The site on this target, an Activator of Hsp90 ATPase homologue 1/2-like C-terminal domain-containing protein from Verrucomicrobiota, mixes aromatic and aliphatic side chains with exposed backbone and acidic residues. A binder has to cover the greasy surface without stranding those polar groups away from water. All structures and binding outcomes here are computed, and none comes from an experiment.

Target sequence: MNPPATHKLILNIKRVIRAPRSLVFAAFASVEELKKWLGPGECHVIDGKMDFCVGGTYRFTMHTTDFGEAELIGTYQEIVQNERICYTWTWRSNPVMEPWGEMLVTVQLADHADGTQVTLAHEGLINEQVRDGHDLGWNGGFDKLASCFGANPDGRTK

Starting nanobody: QVQLQESGGGLVQAGGSLRLSCTYSGQIPSDGLIGWFRQAPGKERETVATIAVADDSTQYADAVKGRFTISRDNAKDTVYLEMNSLKPEDTAVYYCASFRIRGFSFKIDNWGQGTQVTVSS

Backbone model:
């Protein structure tokens, strides 16, 4: 079966987070951390389970503003400590979001003069509206993540 | 503000066809979508088909792919749902809605009142 002549879209985001790679990596590696930052007010993690290893699965309960709860599920395909995480991303238990299908997320971390450069690729987005919505979702989450490492007033010149 | 009104529902035998219409008034944002949703007795409301205002790109639930077609006529401010090869499990109240996708999820801006579709076996 071939999809219609439409191609799947890719979302790419780069952010610098003012923290060491080990702490930024840890923020992706547990439900307790993901509850602090993954997703903006409109749709964010409120609970879940995860088995953070290659072949392990995750299932997060997500708040949504208009359609009750949704589940975000997936399987970890690659984990390189402090460097890279690749996993599938599928919306479930919410019939308005389920038609978006299975996606793939790759997170890469690299040292940066100001902390950690996070490079995110989100593949398998079916159209521009779903892509742009995920762009807003990821950036809203990354704003919260940056706030978790908030400015310590080291007085440094900008 | 946007108002939406559905029409075209009714009783039809299995294998038959219906065309639903959703006429809207007011401004739908350029980043908005219009969609058909349905709710069968005892079930939750679900997406049937959506169409993006910017480029008319469409999306369908698996259960209706190949049988239903969503389209838009800008001259009439109307979105259609052509339903072919209808099955009894397509029986539901069908709703039109305008919405946006924000922060991973749908945000419904406005719902229509709904129109009943009943498919007899």
């Amino acid at each position: 079966m071939n999809p219609p002549a439409t191609h799947k879209l890719i979302l790419n985001i780069k952010r610098v987070i003012r923290a060491p790679r080990s702490l930024v990596f840890a923020a992706f590696a547990s439900v307790e951390e993901l509850k602090k930052w993954l997703g903006p007010g409109e749709c964010h993690v409120i609970d879940g389970k995860m088995d953070f290893c290659v072949g392990g699965t995750y299932r997060f309960t997500m708040h949504t503003t208009d359609f009750g709860e949704a589940e975000l599920i997936g399987t970890y395909q690659e984990i390189v400590q402090n460097e890279r995480i690749c996993y599938t991303w599928t919306w479930r238990s919410n019939p308005v979001m389920e038609p978006w299908g299975e996606m793939l997320v790759t997170v890469q971390l690299a040292d940066h003069a100001d902390g950690t450069q996070v490079t995110l690729a989100h593949e398998g987005l079916i159209n521009e509206q779903v892509r742009d919505g995920h762009d807003l979702g990821w950036n809203g989450g990354f704003d919260k993540l940056a706030s978790c490492f908030g400015a310590n007033p080291d007085g440094r010149t900008k | 503000q946007v108002q939406l009104q559905e029409s075209g529902g009714g009783l039809v035998q299995a294998g038959g066809s219906l065309r639903l219409s959703c006429t809207y008034s007011g401004q739908i944002p350029s980043d908005g979508l219009i969609g058909w949703f349905r709710q069968a007795p005892g079930k939750e409301r679900e997406t049937v088909a959506t169409i993006a205002v910017a480029d008319d790109s469409t999306q369908y639930a698996d259960a209706v792919k190949g049988r239903f077609t969503i389209s838009r006529d800008n001259a009439k401010d109307t979105v259609y749902l052509e339903m072919n090869s209808l099955k009894p499990e397509d029986t539901a109240v069908y709703y039109c809605a305008s919405f946006r996708i924000r922060g991973f999820s749908f945000k419904i801006d406005n719902w229509g009142q709904g129109t009943q579709v009943t498919v007899s076996s």

Numbering is sequential along each chain, with no antibody scheme applied. At the start, CDR3 supplies most of the contacts, while the framework leans on target Phe67, Pro95 and Val96. Each variant is compared with its parent, the best design up to that point.

## Variant 1: R102L/G103S

In CDR3, Arg102 grazes target Glu42, Gly133 and Leu136, and Gly103 shares a backbone hydrogen bond with that same Gly133. With both replaced, predicted binding is weaker. Leu102 only brushes target Asp66, Ser103 meets target Pro40, and binder residues 103 and 104 both lose their bonds to target Gly133. The turn may need glycine's flexibility, though the mutations are not separated.

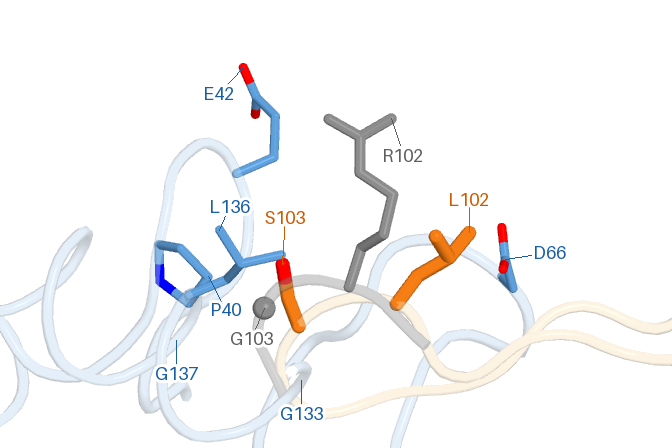
G103S and R102L near target Pro40, Asp66 and Gly133, with old side chains gray, new ones orange and target residues blue. These views use one predicted model apiece and draw its polar contacts as dashes; the text goes by what most predictions agree on, which may be fewer bonds.

## Variant 2: I101T/S105L

Binder Ile101 rests against target Trp100, Gln129 and Val130, and binder Ser105 against target Cys43 and Thr64. The pair is predicted to diminish binding. Leu105 adds target Met62, Trp91 and Met97, but Thr101 keeps only a faint touch on target Gln129. Lost hydrophobic packing at 101 may outweigh the gain, or leucine may crowd the loop.

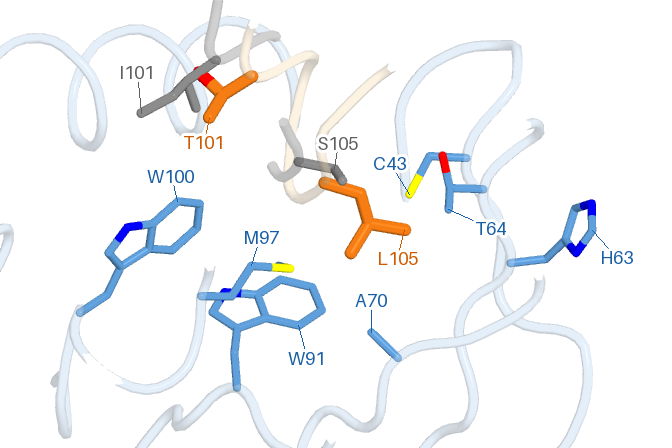
S105L and I101T with target Cys43, Thr64, Trp91, Met97 and Trp100.

## Variant 3: D55K/Q59F

In CDR2, Asp55 sits near the like charge of target Glu128, and Gln59 contacts target Pro99 and Ile126. Predicted binding comes out weaker. Lys55 forms a salt bridge with target Glu128 and Phe59 keeps the glutamine's partners, but binder Phe106 leaves target Trp100. The local contacts look favorable and do not explain the result.

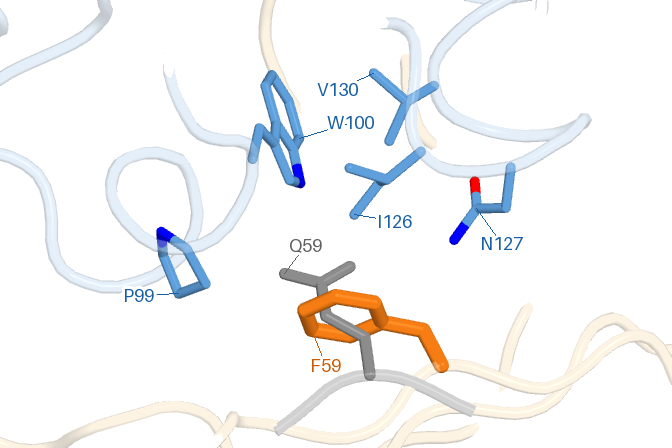
Q59F beside target Pro99, Trp100 and Ile126.

## Variant 4: L33Y/D56G

Leu33 in CDR1 touches target Gln129, while Asp56 in CDR2 has no lasting contact. Predicted binding is essentially unchanged, and the parent stays. Neither new residue engages the target, which suggests that the leucine's contact is dispensable.

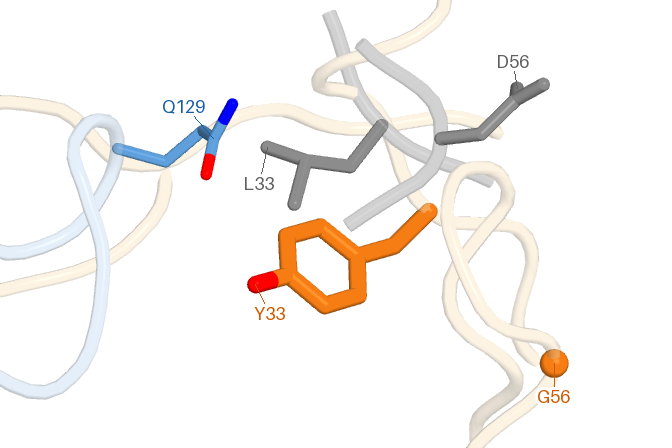
L33Y and D56G shown with target Gln129.

## Variant 5: D31Y/A52K/R102F

Asp31 in CDR1 has no stable partner, Ala52 in CDR2 meets target Gln129, and Arg102 in CDR3 skims the surface. Together, the mutations are predicted to diminish binding. The pose shifts, with Phe102 on target Leu136, Tyr31 free and Lys52 just reaching target Asn127. A long, charged lysine may fit poorly in an alanine's space, but its effect is not isolated.

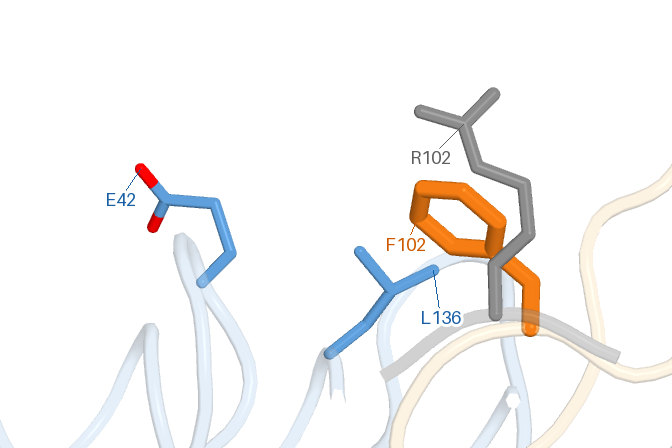
R102F near target Glu42 and Leu136.

## Variant 6: R102Q/F104Y

Unlike the loosely placed Arg102, binder Phe104 fills a pocket lined by target Gly39, Pro40, Cys43, Trp89, Trp91, His134, Gly137 and Trp138. This variant has weaker predicted binding. Gln102 makes no steady contact, and Tyr104 stays in the pocket, trading packing against target Trp138 for a hydrogen bond to its backbone. That bond may not repay the cost of burying a hydroxyl.

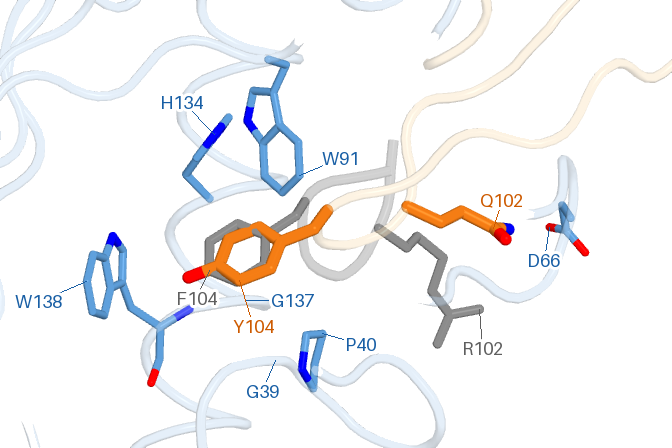
F104Y and R102Q with target Pro40, Trp91, His134 and Trp138.

## Variant 7: F104W/F106R

Binder Phe104 occupies the pocket, and nearby Phe106 covers target Phe67, Val96 and Trp100. Predicted binding is far weaker after both change. No reliable pose emerges, so the new contacts are unknown. Extra bulk in the pocket and a charge on a greasy patch are both plausible causes.

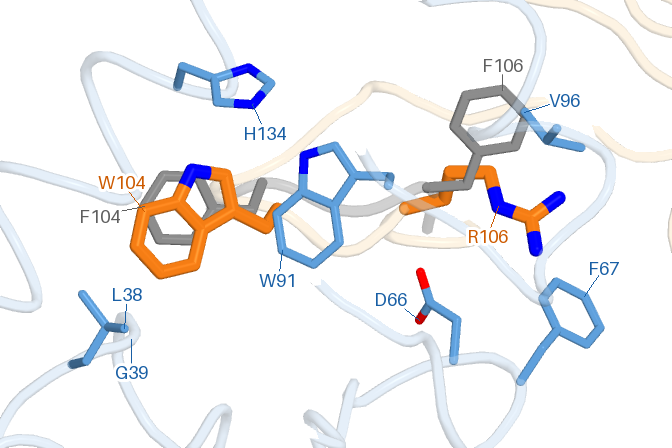
F104W and F106R with target Phe67, Trp91, Val96 and His134.

## Variant 8: L33S/G103D/F104Y

These mutations replace the leucine on target Gln129, the glycine bonded to target Gly133 and the phenylalanine in the pocket. They are predicted to diminish binding sharply. The complex cannot be placed with confidence. A charged, less flexible turn next to a more polar ring could unseat CDR3.

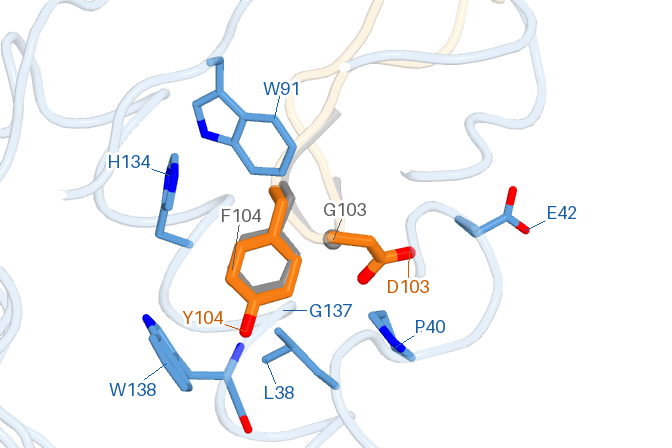
F104Y and G103D with target Pro40, Glu42, Trp91 and His134.

## Variant 9: D31Y/L33Y

Of these CDR1 residues, only Leu33 holds a contact, with target Gln129. The double mutation is predicted to boost binding, and this variant becomes the parent. Tyr31 now lies against target Gln129 while Tyr33 stays free, and binder Gln59 and Trp111 gain target Pro95 and Asp66, respectively. A flat ring against the glutamine may supply the benefit, although D31Y does not rescue variant 5 and Tyr33 could help indirectly.

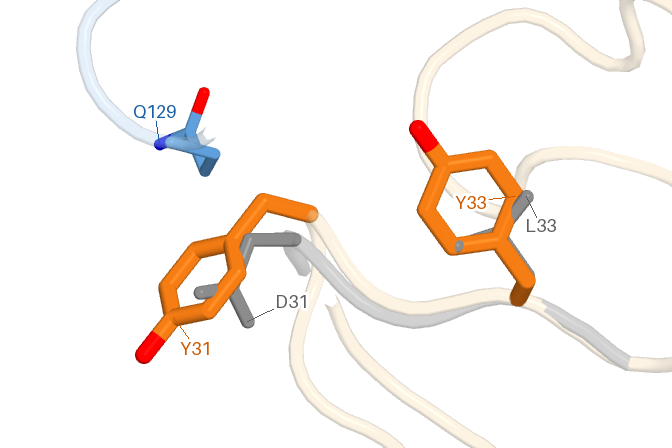
D31Y and L33Y near target Gln129, with the old binder laid onto the new pose.

## Variant 10: Y31L/I101T/I108L

In the new parent, Tyr31 contacts target Gln129, Ile101 spans target Trp100, Gln129 and Val130, and Ile108 in CDR3 lies on target Asp66 and Phe67. Predicted binding is much weaker. Leu31 scarcely reaches target Gln129, Thr101 moves to target Asp132, and Leu108 keeps target Asp66 but loses Phe67. Packing erodes at each position, and the echo of variant 2 suggests that 101 needs a nonpolar side chain.

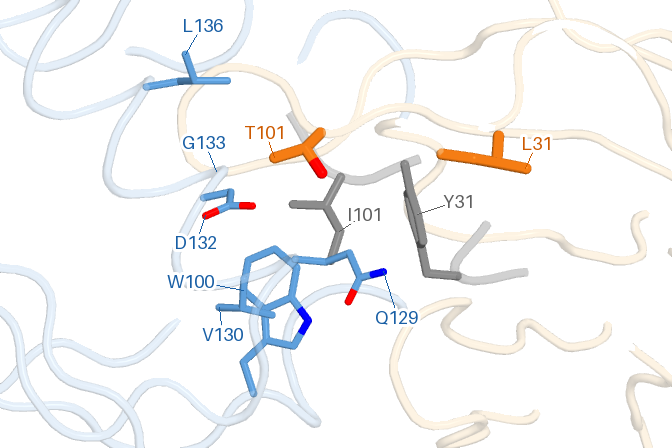
I101T and Y31L with target Trp100, Gln129, Val130 and Asp132.

## Variant 11: G32H/R102P/F104W

The parent's Gly32, in CDR1, has no partner, its Arg102 now forms a salt bridge with target Glu42, and its Phe104 fills the pocket. The changes are predicted to diminish binding. In a shifted pose, His32 stays free and Pro102 meets target Val96 and Trp100. Trp104 gains target Met97 but loses Leu38 and Trp138. The larger ring may seat less well, or proline may redirect the loop.

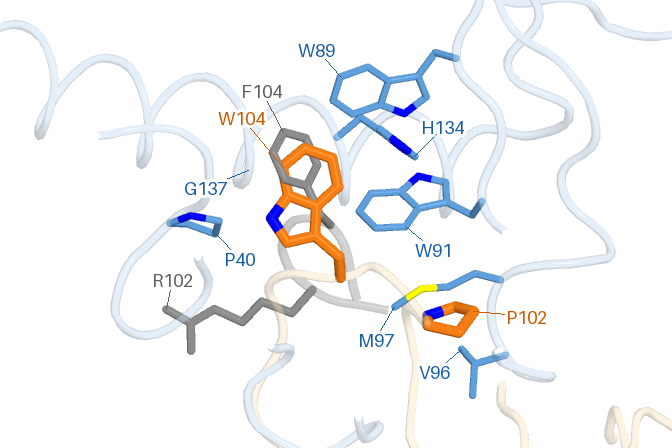
F104W and R102P with target Trp89, Trp91, Val96 and Met97.

## Variant 12: I34L/S105G

Ile34 in CDR1 makes no steady contact, whereas binder Ser105 touches target Cys43 and Thor64. Here predicted binding is weaker. Leu34 remains unengaged, Gly105 only skims target Thr64, Met97 and Trp100, and binder Phe37 and Phe99 both leave target Phe67. Removing the serine may loosen the loop in this sequence context.

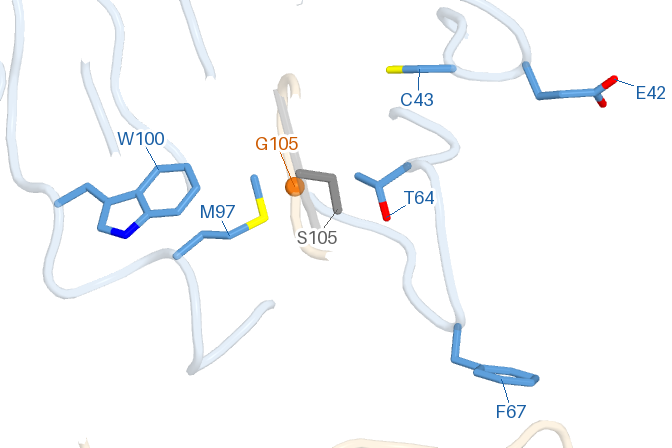
S105G near target Cys43, Thr64, Met97 and Trp100.

## Variant 13: I101L/F104T

Binder Ile101 covers target Trp100, Gln129 and Val130, and binder Phe104 is enclosed by the pocket. Replacing both leaves predicted binding far weaker, with no trustworthy pose. Threonine is probably too small and polar for the pocket, though leucine's different branching may also matter.

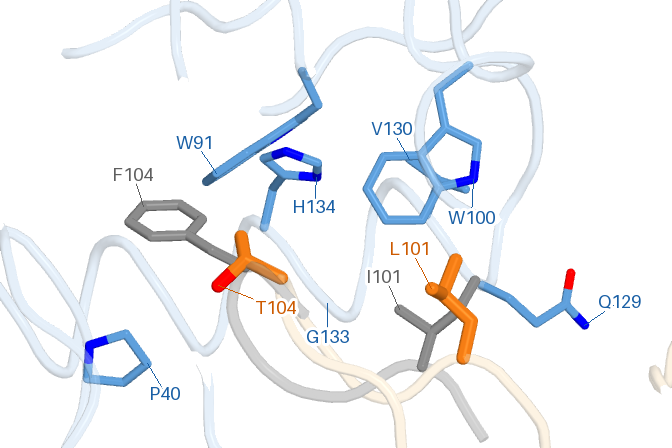
F104T and I101L with target Trp91, Trp100, Val130 and His134.

## Variant 14: R100H/R102F/S105G

Within CDR3, Arg100 has no stable contact, Arg102 pairs with target Glu42, and Ser105 rests on target Cys43 and Thor64. Predicted binding is stronger, and all three mutations pass into the new parent. His100 stays free and Gly105 makes only glancing contacts. Phe102 lies against target Thr65 and Leu136, and new hydrogen bonds involving backbone link binder Phe102 and Phe104 to target Thr65, and binder Ile108 to target Asp66. R102F and S105G each appear earlier in variants predicted to bind more weakly, so the benefit probably depends on the combination, perhaps with glycine letting the loop settle around the new ring.

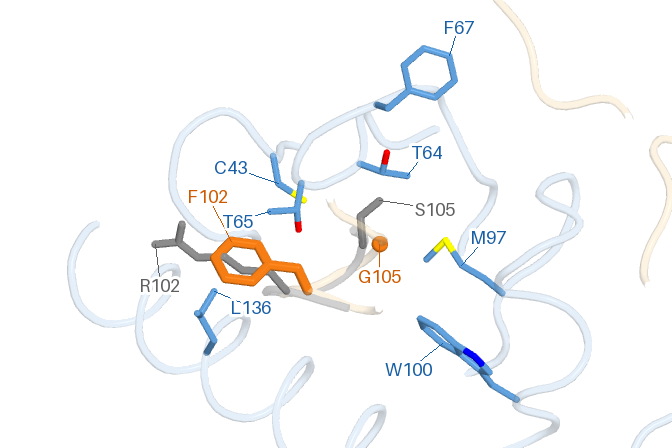
S105G and R102F with target Thr64, Thr65 and Leu136.

## Variant 15: S57T/F102R

Ser57 in CDR2 has no steady partner, while binder Phe102 engages target Thr65 and Leu136. These mutations are predicted to diminish binding. Thr57 is also unengaged, and Arg102 keeps target Leu136, but binder residues 102 and 104 lose their bonds to target Thr65. This suggests that phenylalanine helps hold that arrangement, although S57T cannot be excluded.

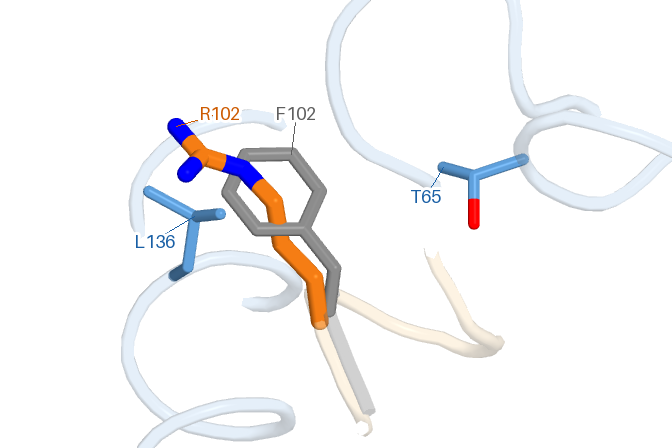
F102R beside target Thr65 and Leu136.

## The resulting design

The best design is variant 14, which carries D31Y/L33Y/R100H/R102F/S105G. Its predicted binding is far stronger than the starting nanobody's, and confidence in its modelled interface is moderate.

Final sequence: QVQLQESGGGLVQAGGSLRLSCTYSGQIPSYGYIGWFRQAPGKERETVATIAVADDSTQYADAVKGRFTISRDNAKDTVYLEMNSLKPEDTAVYYCASFHIFGFGFKIDNWGQGTQVTVSS

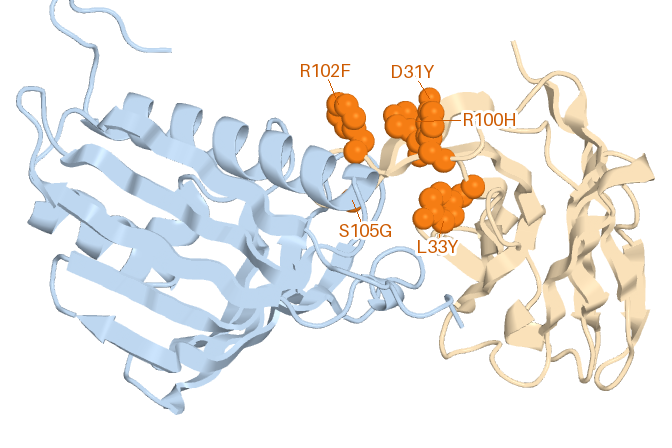
The whole final complex, with the target pale blue, the binder pale orange and side chains that differ from the start as orange spheres.

The predictions favor a hydrophobic CDR3 built around Phe104, seated in the target pocket that includes Trp89, Trp91, His134 and Trp138. Around it, they favor isoleucine at 101 against target Trp100 and Val130, and phenylalanine at 106 against target Phe67 and Val96. Binder Phe102, accompanied by His100 and Gly105, suits target Thr65 and Leu136, with hydrogen bonds securing the loop along target Thr65 and Asp66. In CDR1, Tyr31 covers target Gln129 when paired with Tyr33, and framework Phe37, Arg45 and Trp111 gather around target Phe67.

Predicted binding is weaker in every variant with tyrosine, tryptophan or threonine at binder position 104, threonine or leucine at 101, serine or aspartate at 103, or arginine at 106, although each comes with other mutations. A salt bridge is no assurance of a gain, and the predictions lean instead toward closely fitted nonpolar side chains on a loop whose backbone can pair with the target.